# Tuning a minibinder for a lactoylglutathione lyase family enzyme

Target, a catechol 2,3-dioxygenase-like lactoylglutathione lyase family enzyme from Pseudomonadota: MRITGIDHVVLLVTDIDRMIDFYTVVLGCQVEHSQDDIGLVHLRAGTSLIDLVDRAGTLGARSPDDAGPGRNLDHICLRVEAFDPDAVRAELAVHGIECDPSAQRFGSTGQGHSLYLWDVEGNGIELRA

Starting minibinder, 63 residues: QKREPKYELTATIEGQTLKHPIYSKGSAEEYMVLAYHANLEKMSPEERRKFEEQAKEYGIDLN

Here is the predicted structure of the unmutated complex.
């Protein structure tokens, strides 16, 4: 078996409309597909999807809130086309998001600058080239 | 039954138009207020008026 990438990640969310709006307005994702009857929205993030699952929907209700050792996903990292850390940080500030200055961090493309922020439900997001 | 956006952030700034469909009133209020004030000096009187008209149609206070 040879894995070639992450196809998608799934976030269980409390306010799916607010989360859609964050990922589309702030991060520039687009709604690619929606399965509203089960509370599932597929957001396009380049070659991958970010799926949002409403905890109150039929699909989300099958995921117990306290299963396993607790929350162990610290953040996801998204790659940004033509990443300029200062310009991205300024753009985030327009949306009311303050983040620390970029720092050098290791990622799939080696060492490079990245920024950290949280989404509107407190999930960690890293942005890099 | 289908989830549809009920709002749109439309901003024309220095002749460039951005459009974002928005699903919640809370997000529309937050992002429209932020975008308006961040770009106020860059918008022409006509661009500003269009932004203000859209906010009024949604019942959004830009203060």
């Amino acid at each position: 078996m040879r894995i070639t990438g992450i196809d998608h990640v799934v976030l269980l969310v409390t306010d799916i409309d607010r989360m859609i709006d964050f990922y589309t307005v702030v991060l520039g994702c687009q709604v690619e597909h929606s399965q509203d009857d089960i509370g599932l929205v597929h957001l396009r993030a380049g070659t991958s999807l970010i799926d949002l699952v409403d905890r109150a929907g039929t699909l989300g209700a099958r995921s117990p809130d306290d299963a396993g050792p607790g929350r162990n996903l610290d953040h996801i990292c998204l790659r940004v086309e033509a990443f300029d850390p200062d310009a991205v940080r300024a753009e985030l500030a327009v949306h009311g998001i303050e983040c620390d200055p970029s720092a050098q961090r290791f990622g799939s493309t080696g060492q490079g600058h990245s920024l950290y922020l949280w989404d509107v439900e407190g999930n960690g997001i890293e942005l890099r080239a | 039954q289908k989830r549809e956006p009920k709002y749109e952030l439309t901003a024309t700034i220095e002749g460039q138009t951005l459009k974002h469909p928005i699903y919640s009133k809370g997000s529309a209020e937050e992002y429209m207020v932020l975008a308006y004030h961040a770009n106020l000096e860059k918008m022409s009187p006509e661009e500003r008026r269009k932004f203000e008209e859209q906010a009024k149609e949604y019942g959004i206070d830009l203060n």

The site centres on a target helix bearing charged Asp17, Arg18 and Asp21, then hydrophobic Val25 and Val26. The target's Asp36, Val94 and His95 extend this surface. At the start, binder Arg3 pairs with target Asp17 and Asp36, binder Tyr23, Ser24 and Ser27 hydrogen-bond to target Asp21, and binder His20, Ile22 and Tyr31 gather around target Val25.

All structures and binding outcomes here are computed predictions, with no assay behind them. Each round mutates the parent, meaning the best binder so far.

## Round 1

Q: If Gly26Glu goes into the binder, is the complex more or less stable?

A: About equally stable, by prediction. Gly26, in the binder's first helix, has no steady partner. Glutamate forms a salt bridge with target Arg18 but also approaches the negative target Asp15, so attraction and repulsion may cancel. The parent stays.

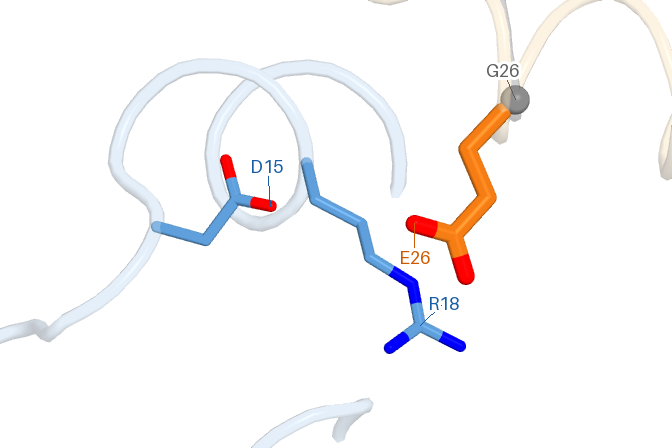
Gly26Glu near target Asp15 and Arg18, with the old residue gray, the new one orange and target residues blue. Dashes in these pictures mark polar contacts in a single prediction; the text follows the consensus of the predictions, so the two can differ.

## Round 2

Q: What do Arg3Phe and Ser24Lys do to affinity?

A: They sharply reduce predicted affinity, and the binder cannot be placed reliably. Both are loop positions. Phenylalanine cannot replace arginine's salt bridges to target Asp17 and Asp36, and lysine may be too long to copy serine's hydrogen bond to target Asp21. Either could be responsible, and neither is kept.

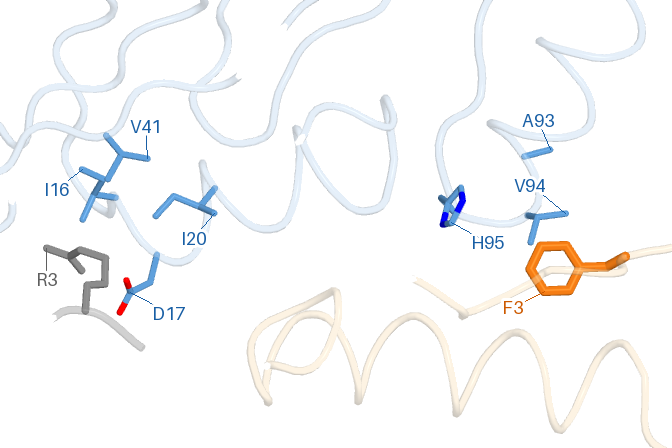
Arg3Phe laid onto the parent's pose, with target residues including Ile16, Asp17, Ile20 and Val41.

## Round 3

Q: His20Phe, Tyr31Leu and Asp61Ser would impair recognition of the target. True?

A: True, predicted recognition is impaired. Position 20, on the binder's second strand, loses target Val25. In the helix, binder Leu31 keeps target Val25 but gives up tyrosine's contacts with target Asp21 and Val26. Loop position 61 has no steady contact either way. Poorer coverage of the valines may explain the decline, and the parent stays.

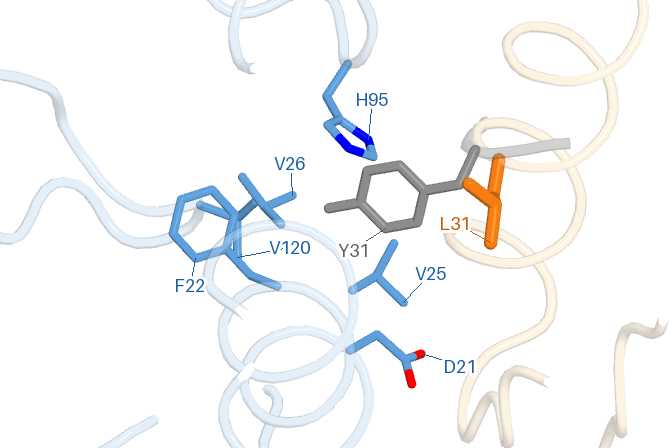
Tyr31Leu with target residues including Asp21, Val25 and Val26.

## Round 4

Q: Should Arg3Lys and Thr12Val go forward in affinity maturation?

A: Yes, they boost predicted binding. Binder Lys3 preserves the salt bridges to target Asp17 and Asp36, leans on target Ile20, and moves its backbone hydrogen bond to target Ser34. Binder Gln1 now bonds to target Asp36, backbone to backbone. Position 12, on the first strand, stays off the interface, though valine generally suits strands. Neither mutation is isolated, and both enter the parent.

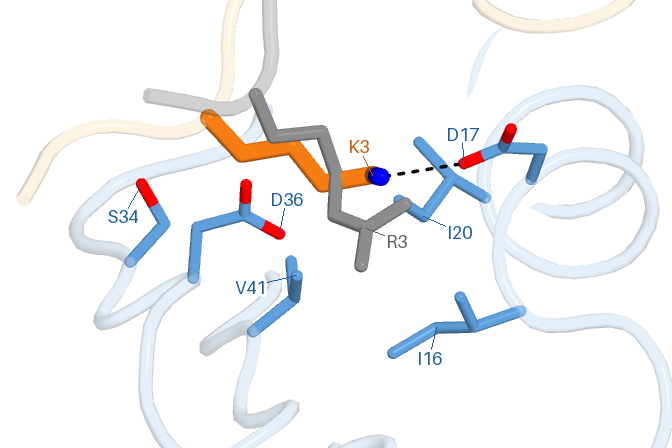
Arg3Lys with target residues including Asp17, Ile20, Ser34 and Asp36.

## Round 5

Q: With Lys3His, Tyr23Gln and Ser27Thr, is the complex more or less stable?

A: Far less stable in the prediction, with no dependable binding arrangement. Mostly neutral histidine is a poor substitute for lysine beside target Asp17 and Asp36. Glutamine removes the loop's aromatic ring from target Asp17, Ile20 and Val31, and threonine's extra methyl may crowd target Asp21. These possible costs cannot be separated, and all three mutations are dropped.

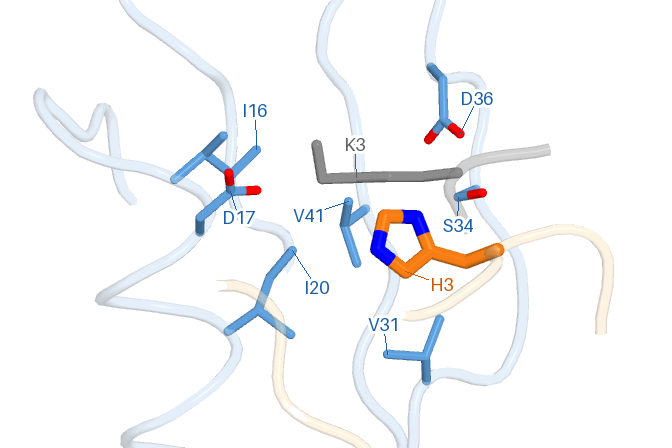
Lys3His with target residues including Asp17, Ile20 and Asp36.

## Round 6

Q: A basic question: what does Ala35Ile do to affinity?

A: It raises predicted affinity. Alanine at this helix position has no steady contact, whereas isoleucine reaches target His95. Binder His20 also gains a hydrogen bond to that histidine, and binder Glu30 a salt bridge to target Arg18, although binder Lys3 loses its bridge to target Asp36. The larger hydrophobic side chain seems to seat the binder better. Ile35 joins the parent.

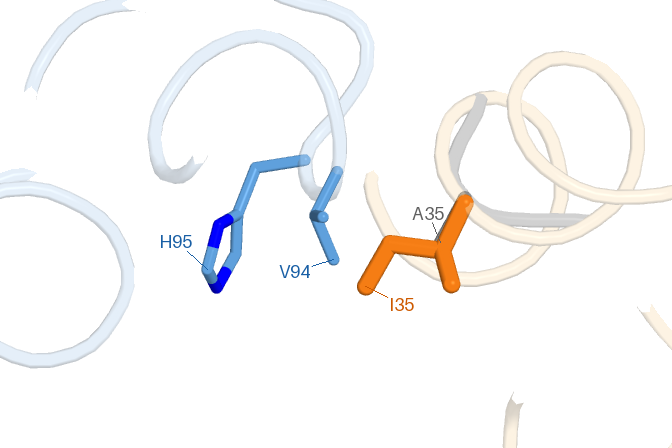
Ala35Ile beside target Val94 and His95, with the old binder laid onto the new pose.

## Round 7

Q: Ile35Val would impair recognition. True?

A: True, modelled recognition suffers. Valine still touches target His95, so the contacts alone do not explain the loss. Being a carbon smaller, it may fill the space less snugly. The parent keeps Ile35.

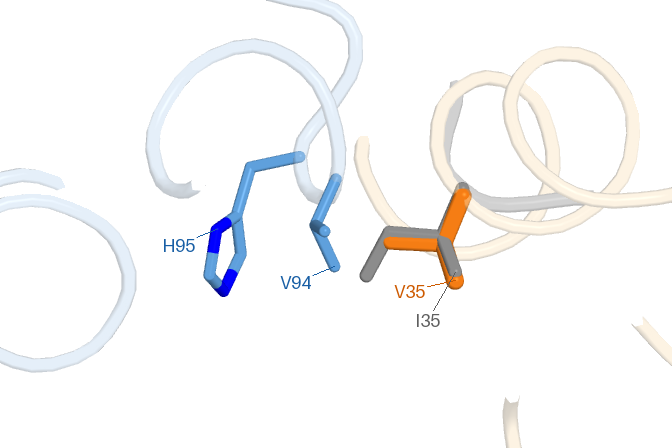
Ile35Val beside target Val94 and His95.

## Round 8

Q: Should Gly26Glu go into this newer parent?

A: It is optional, as predicted binding seems unaffected. Where glycine has no partner, glutamate again pairs with target Arg18 while lying near target Asp15, plausibly the same trade as before. It is not adopted.

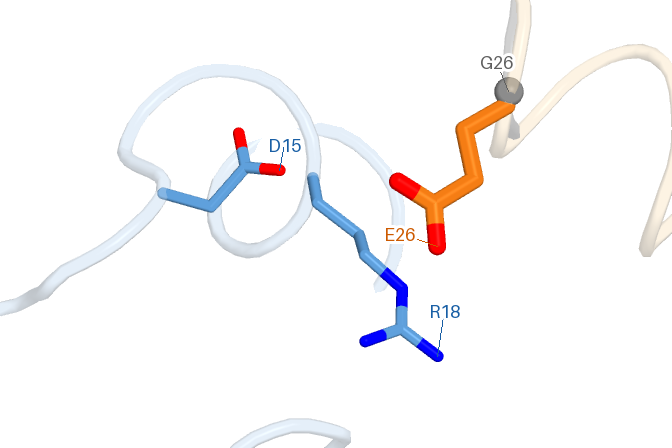
Gly26Glu beside target Asp15 and Arg18.

## Round 9

Q: If Lys19Glu goes in, is the complex more or less stable?

A: Its computed stability is about the same. This second-strand position has no lasting target contact with either side chain, which probably explains why reversing its charge matters little. The parent stays.

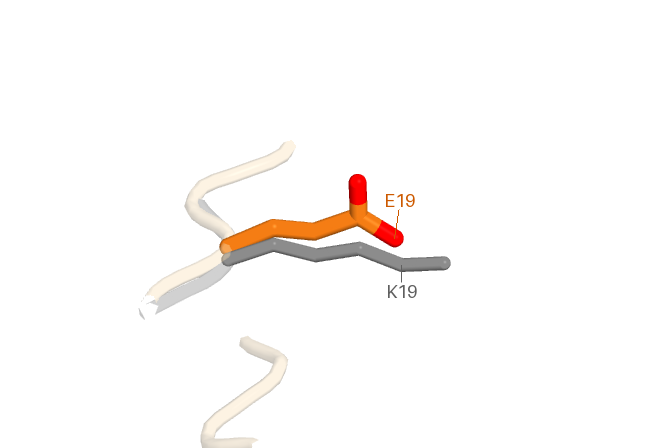
Lys19Glu, with no target residue close enough to draw.

## Round 10

Q: What do Lys3Arg, Lys25Arg and Gly26Glu do to affinity?

A: They raise predicted affinity. Binder Arg3 keeps the salt bridge to target Asp17 and restores the one to target Asp36, while giving up lysine's contacts with target Ile20, Ser34 and Val41. Binder Glu26 lies along target Arg18 and pairs with it, still near target Asp15. Helix position 25 has no steady contact before or after.

Better charge pairing is a plausible cause, but Gly26Glu alone is neutral and the others are not isolated. All three enter the parent.

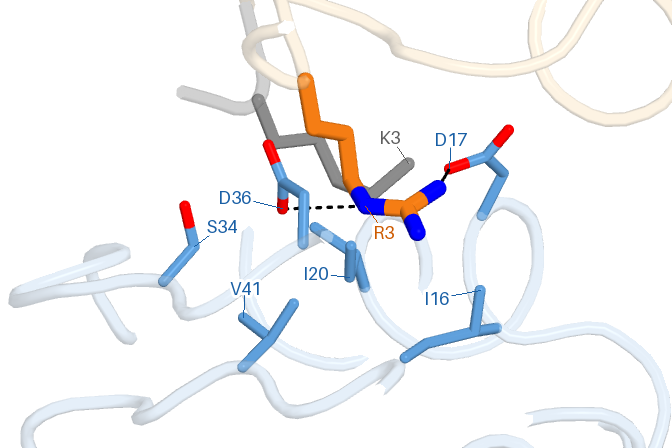
Lys3Arg with target residues including Asp17, Ile20, Ser34 and Asp36.

## Round 11

Q: His20Phe and Glu26Lys would impair recognition. True?

A: True, and the predicted loss is large. Binder Phe20 touches target Val25 and His95 but cannot make histidine's hydrogen bond. Binder Lys26 replaces the salt bridge to target Arg18 with a meeting of positive charges, and binder Ser24 loses a hydrogen bond to target Asp21. Both mutations may hurt, and neither is kept.

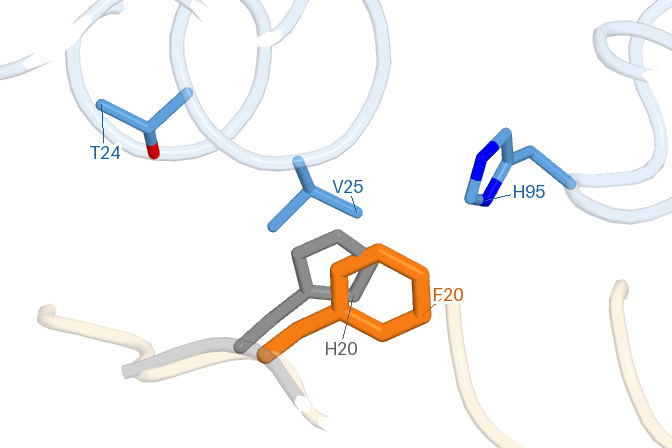
His20Phe beside target Thr24, Val25 and His95.

## Round 12

Q: Should His20Phe and Ser27Gly go forward?

A: No, they severely undermine predicted binding. The hydrogen bond to target His95 disappears again. Binder Gly27 lacks serine's hydroxyl and only grazes target Asp21, and glycine may also loosen the helix. Its share of the loss is unknown. The parent stays.

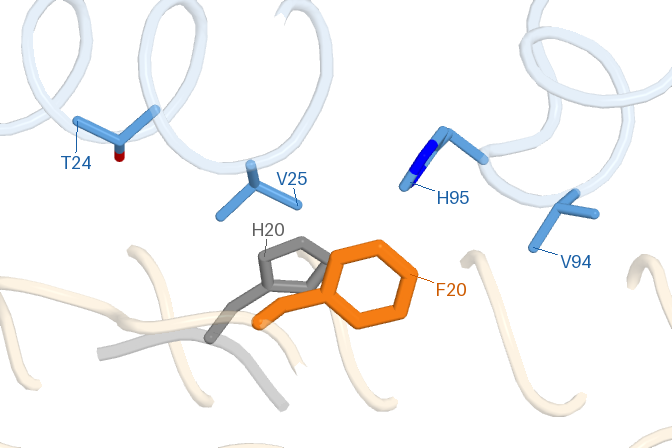
His20Phe with target Thr24, Val25, Val94 and His95.

## Round 13

Q: With Tyr31Trp, is the complex more or less stable?

A: Much less stable, as modelled. Tryptophan keeps target Val25 and Val26 and reaches target Phe22, His95 and Ile97, but leaves target Asp21. Binder Leu18 also parts from target His95. The bulkier ring may disturb the surrounding fit even while touching more of the target. The parent keeps Tyr31.

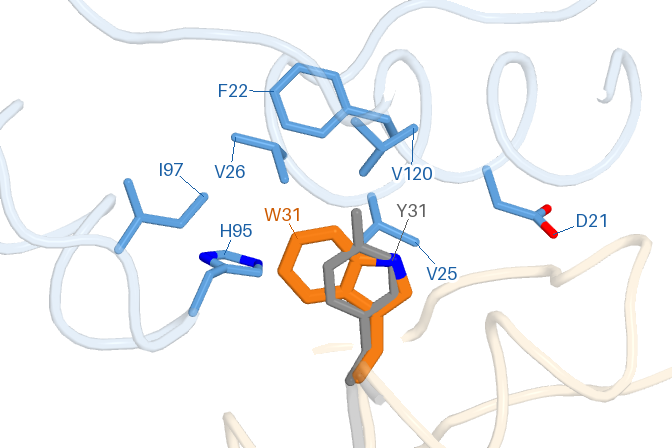
Tyr31Trp with target residues including Asp21, Phe22, Val25, Val26, His95 and Ile97.

## Round 14

Q: What do Arg3Gly, His20Ile and Ile22Leu do to affinity?

A: They greatly reduce predicted affinity, and the binder shifts. Glycine forfeits the salt bridges to target Asp17 and Asp36, though binder Lys2 picks up the former. On the second strand, binder Ile20 retains target Val25 without bonding to target His95, while binder Leu22 retains target Asp21 but loses target Val25. No single cause can be assigned, and the parent stays.

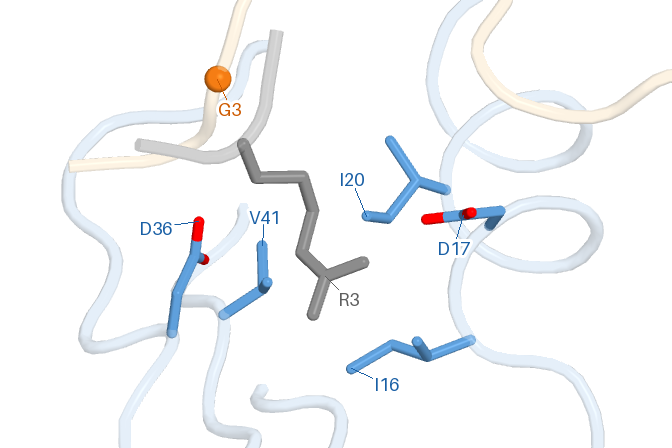
Arg3Gly with target residues including Asp17, Ile20 and Asp36.

## Round 15

Q: His20Phe alone would impair recognition. True?

A: True, predicted recognition falls steeply. Phenylalanine still rests against target Val25, but target His95 loses both the hydrogen bond and its contact with binder Leu18. This suggests that histidine's polar ring matters, and this mutation could by itself account for rounds 11 and 12. The parent keeps His20.

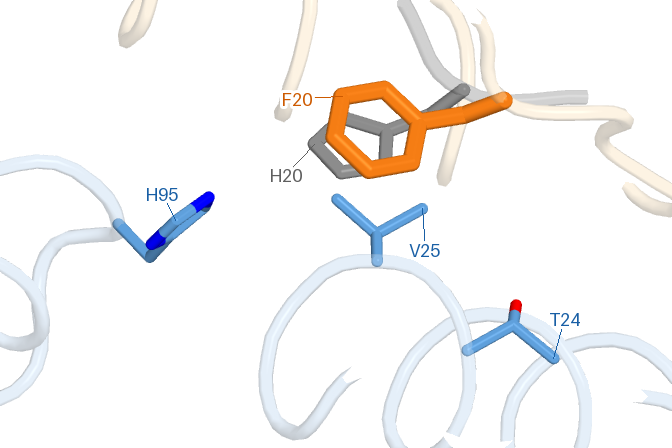
His20Phe near target Thr24, Val25 and His95.

## Round 16

Q: Should His20Asn and Ile35Leu go forward?

A: No, they are expected to undermine binding badly. Asparagine keeps target Val25 but, although polar, does not bond to target His95. Binder Leu35 leaves that histidine and just brushes target Val94, which binder Asn39 releases. Binder Leu34 and Ala38 gain contacts nearby, apparently without compensating. Shape may matter at both mutated positions, and the parent stays.

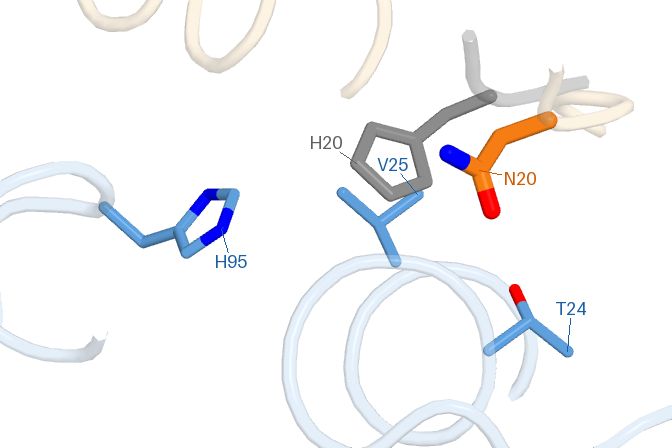
His20Asn beside target Thr24, Val25 and His95.

## The resulting design

The best design is the parent from round 10: QKREPKYELTAVIEGQTLKHPIYSRESAEEYMVLIYHANLEKMSPEERRKFEEQAKEYGIDLN

It carries Thr12Val, Lys25Arg, Gly26Glu and Ala35Ile, with position 3 back at arginine. Its predicted binding is far better than the starting design's, and its interface is modelled with confidence.

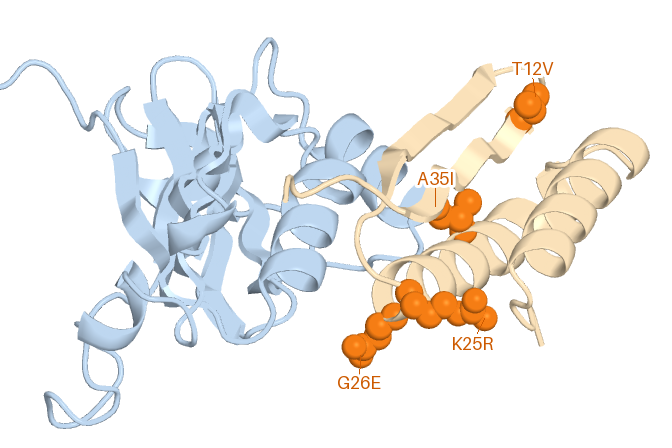
The whole final complex, target pale blue and binder pale orange, with side chains that differ from the start as orange spheres.

## What this target wants

The clearest predicted preferences lie around target Val25 and His95. They favor binder His20 for its hydrogen-bonding ring, Ile35 over smaller alanine or valine, and Tyr31 over bulkier tryptophan. Binder Leu18, Ile22 and Asn39 complete this patch.

On the charged surface, the evidence comes mostly from combined mutations. The predictions favor a positive side chain at binder position 3 for target Asp17 and Asp36, aromatic binder Tyr23 against target Ile20 and Val31, and the small hydroxyl-bearing binder Ser24 and Ser27 beside target Asp21. Binder Glu26 and Glu30 complement target Arg18, although Glu26 alone brings no clear gain.

The predictions favor avoiding changes that remove the positive charge at position 3, put one beside target Arg18, or sacrifice hydrogen bonds to target Asp21 or His95.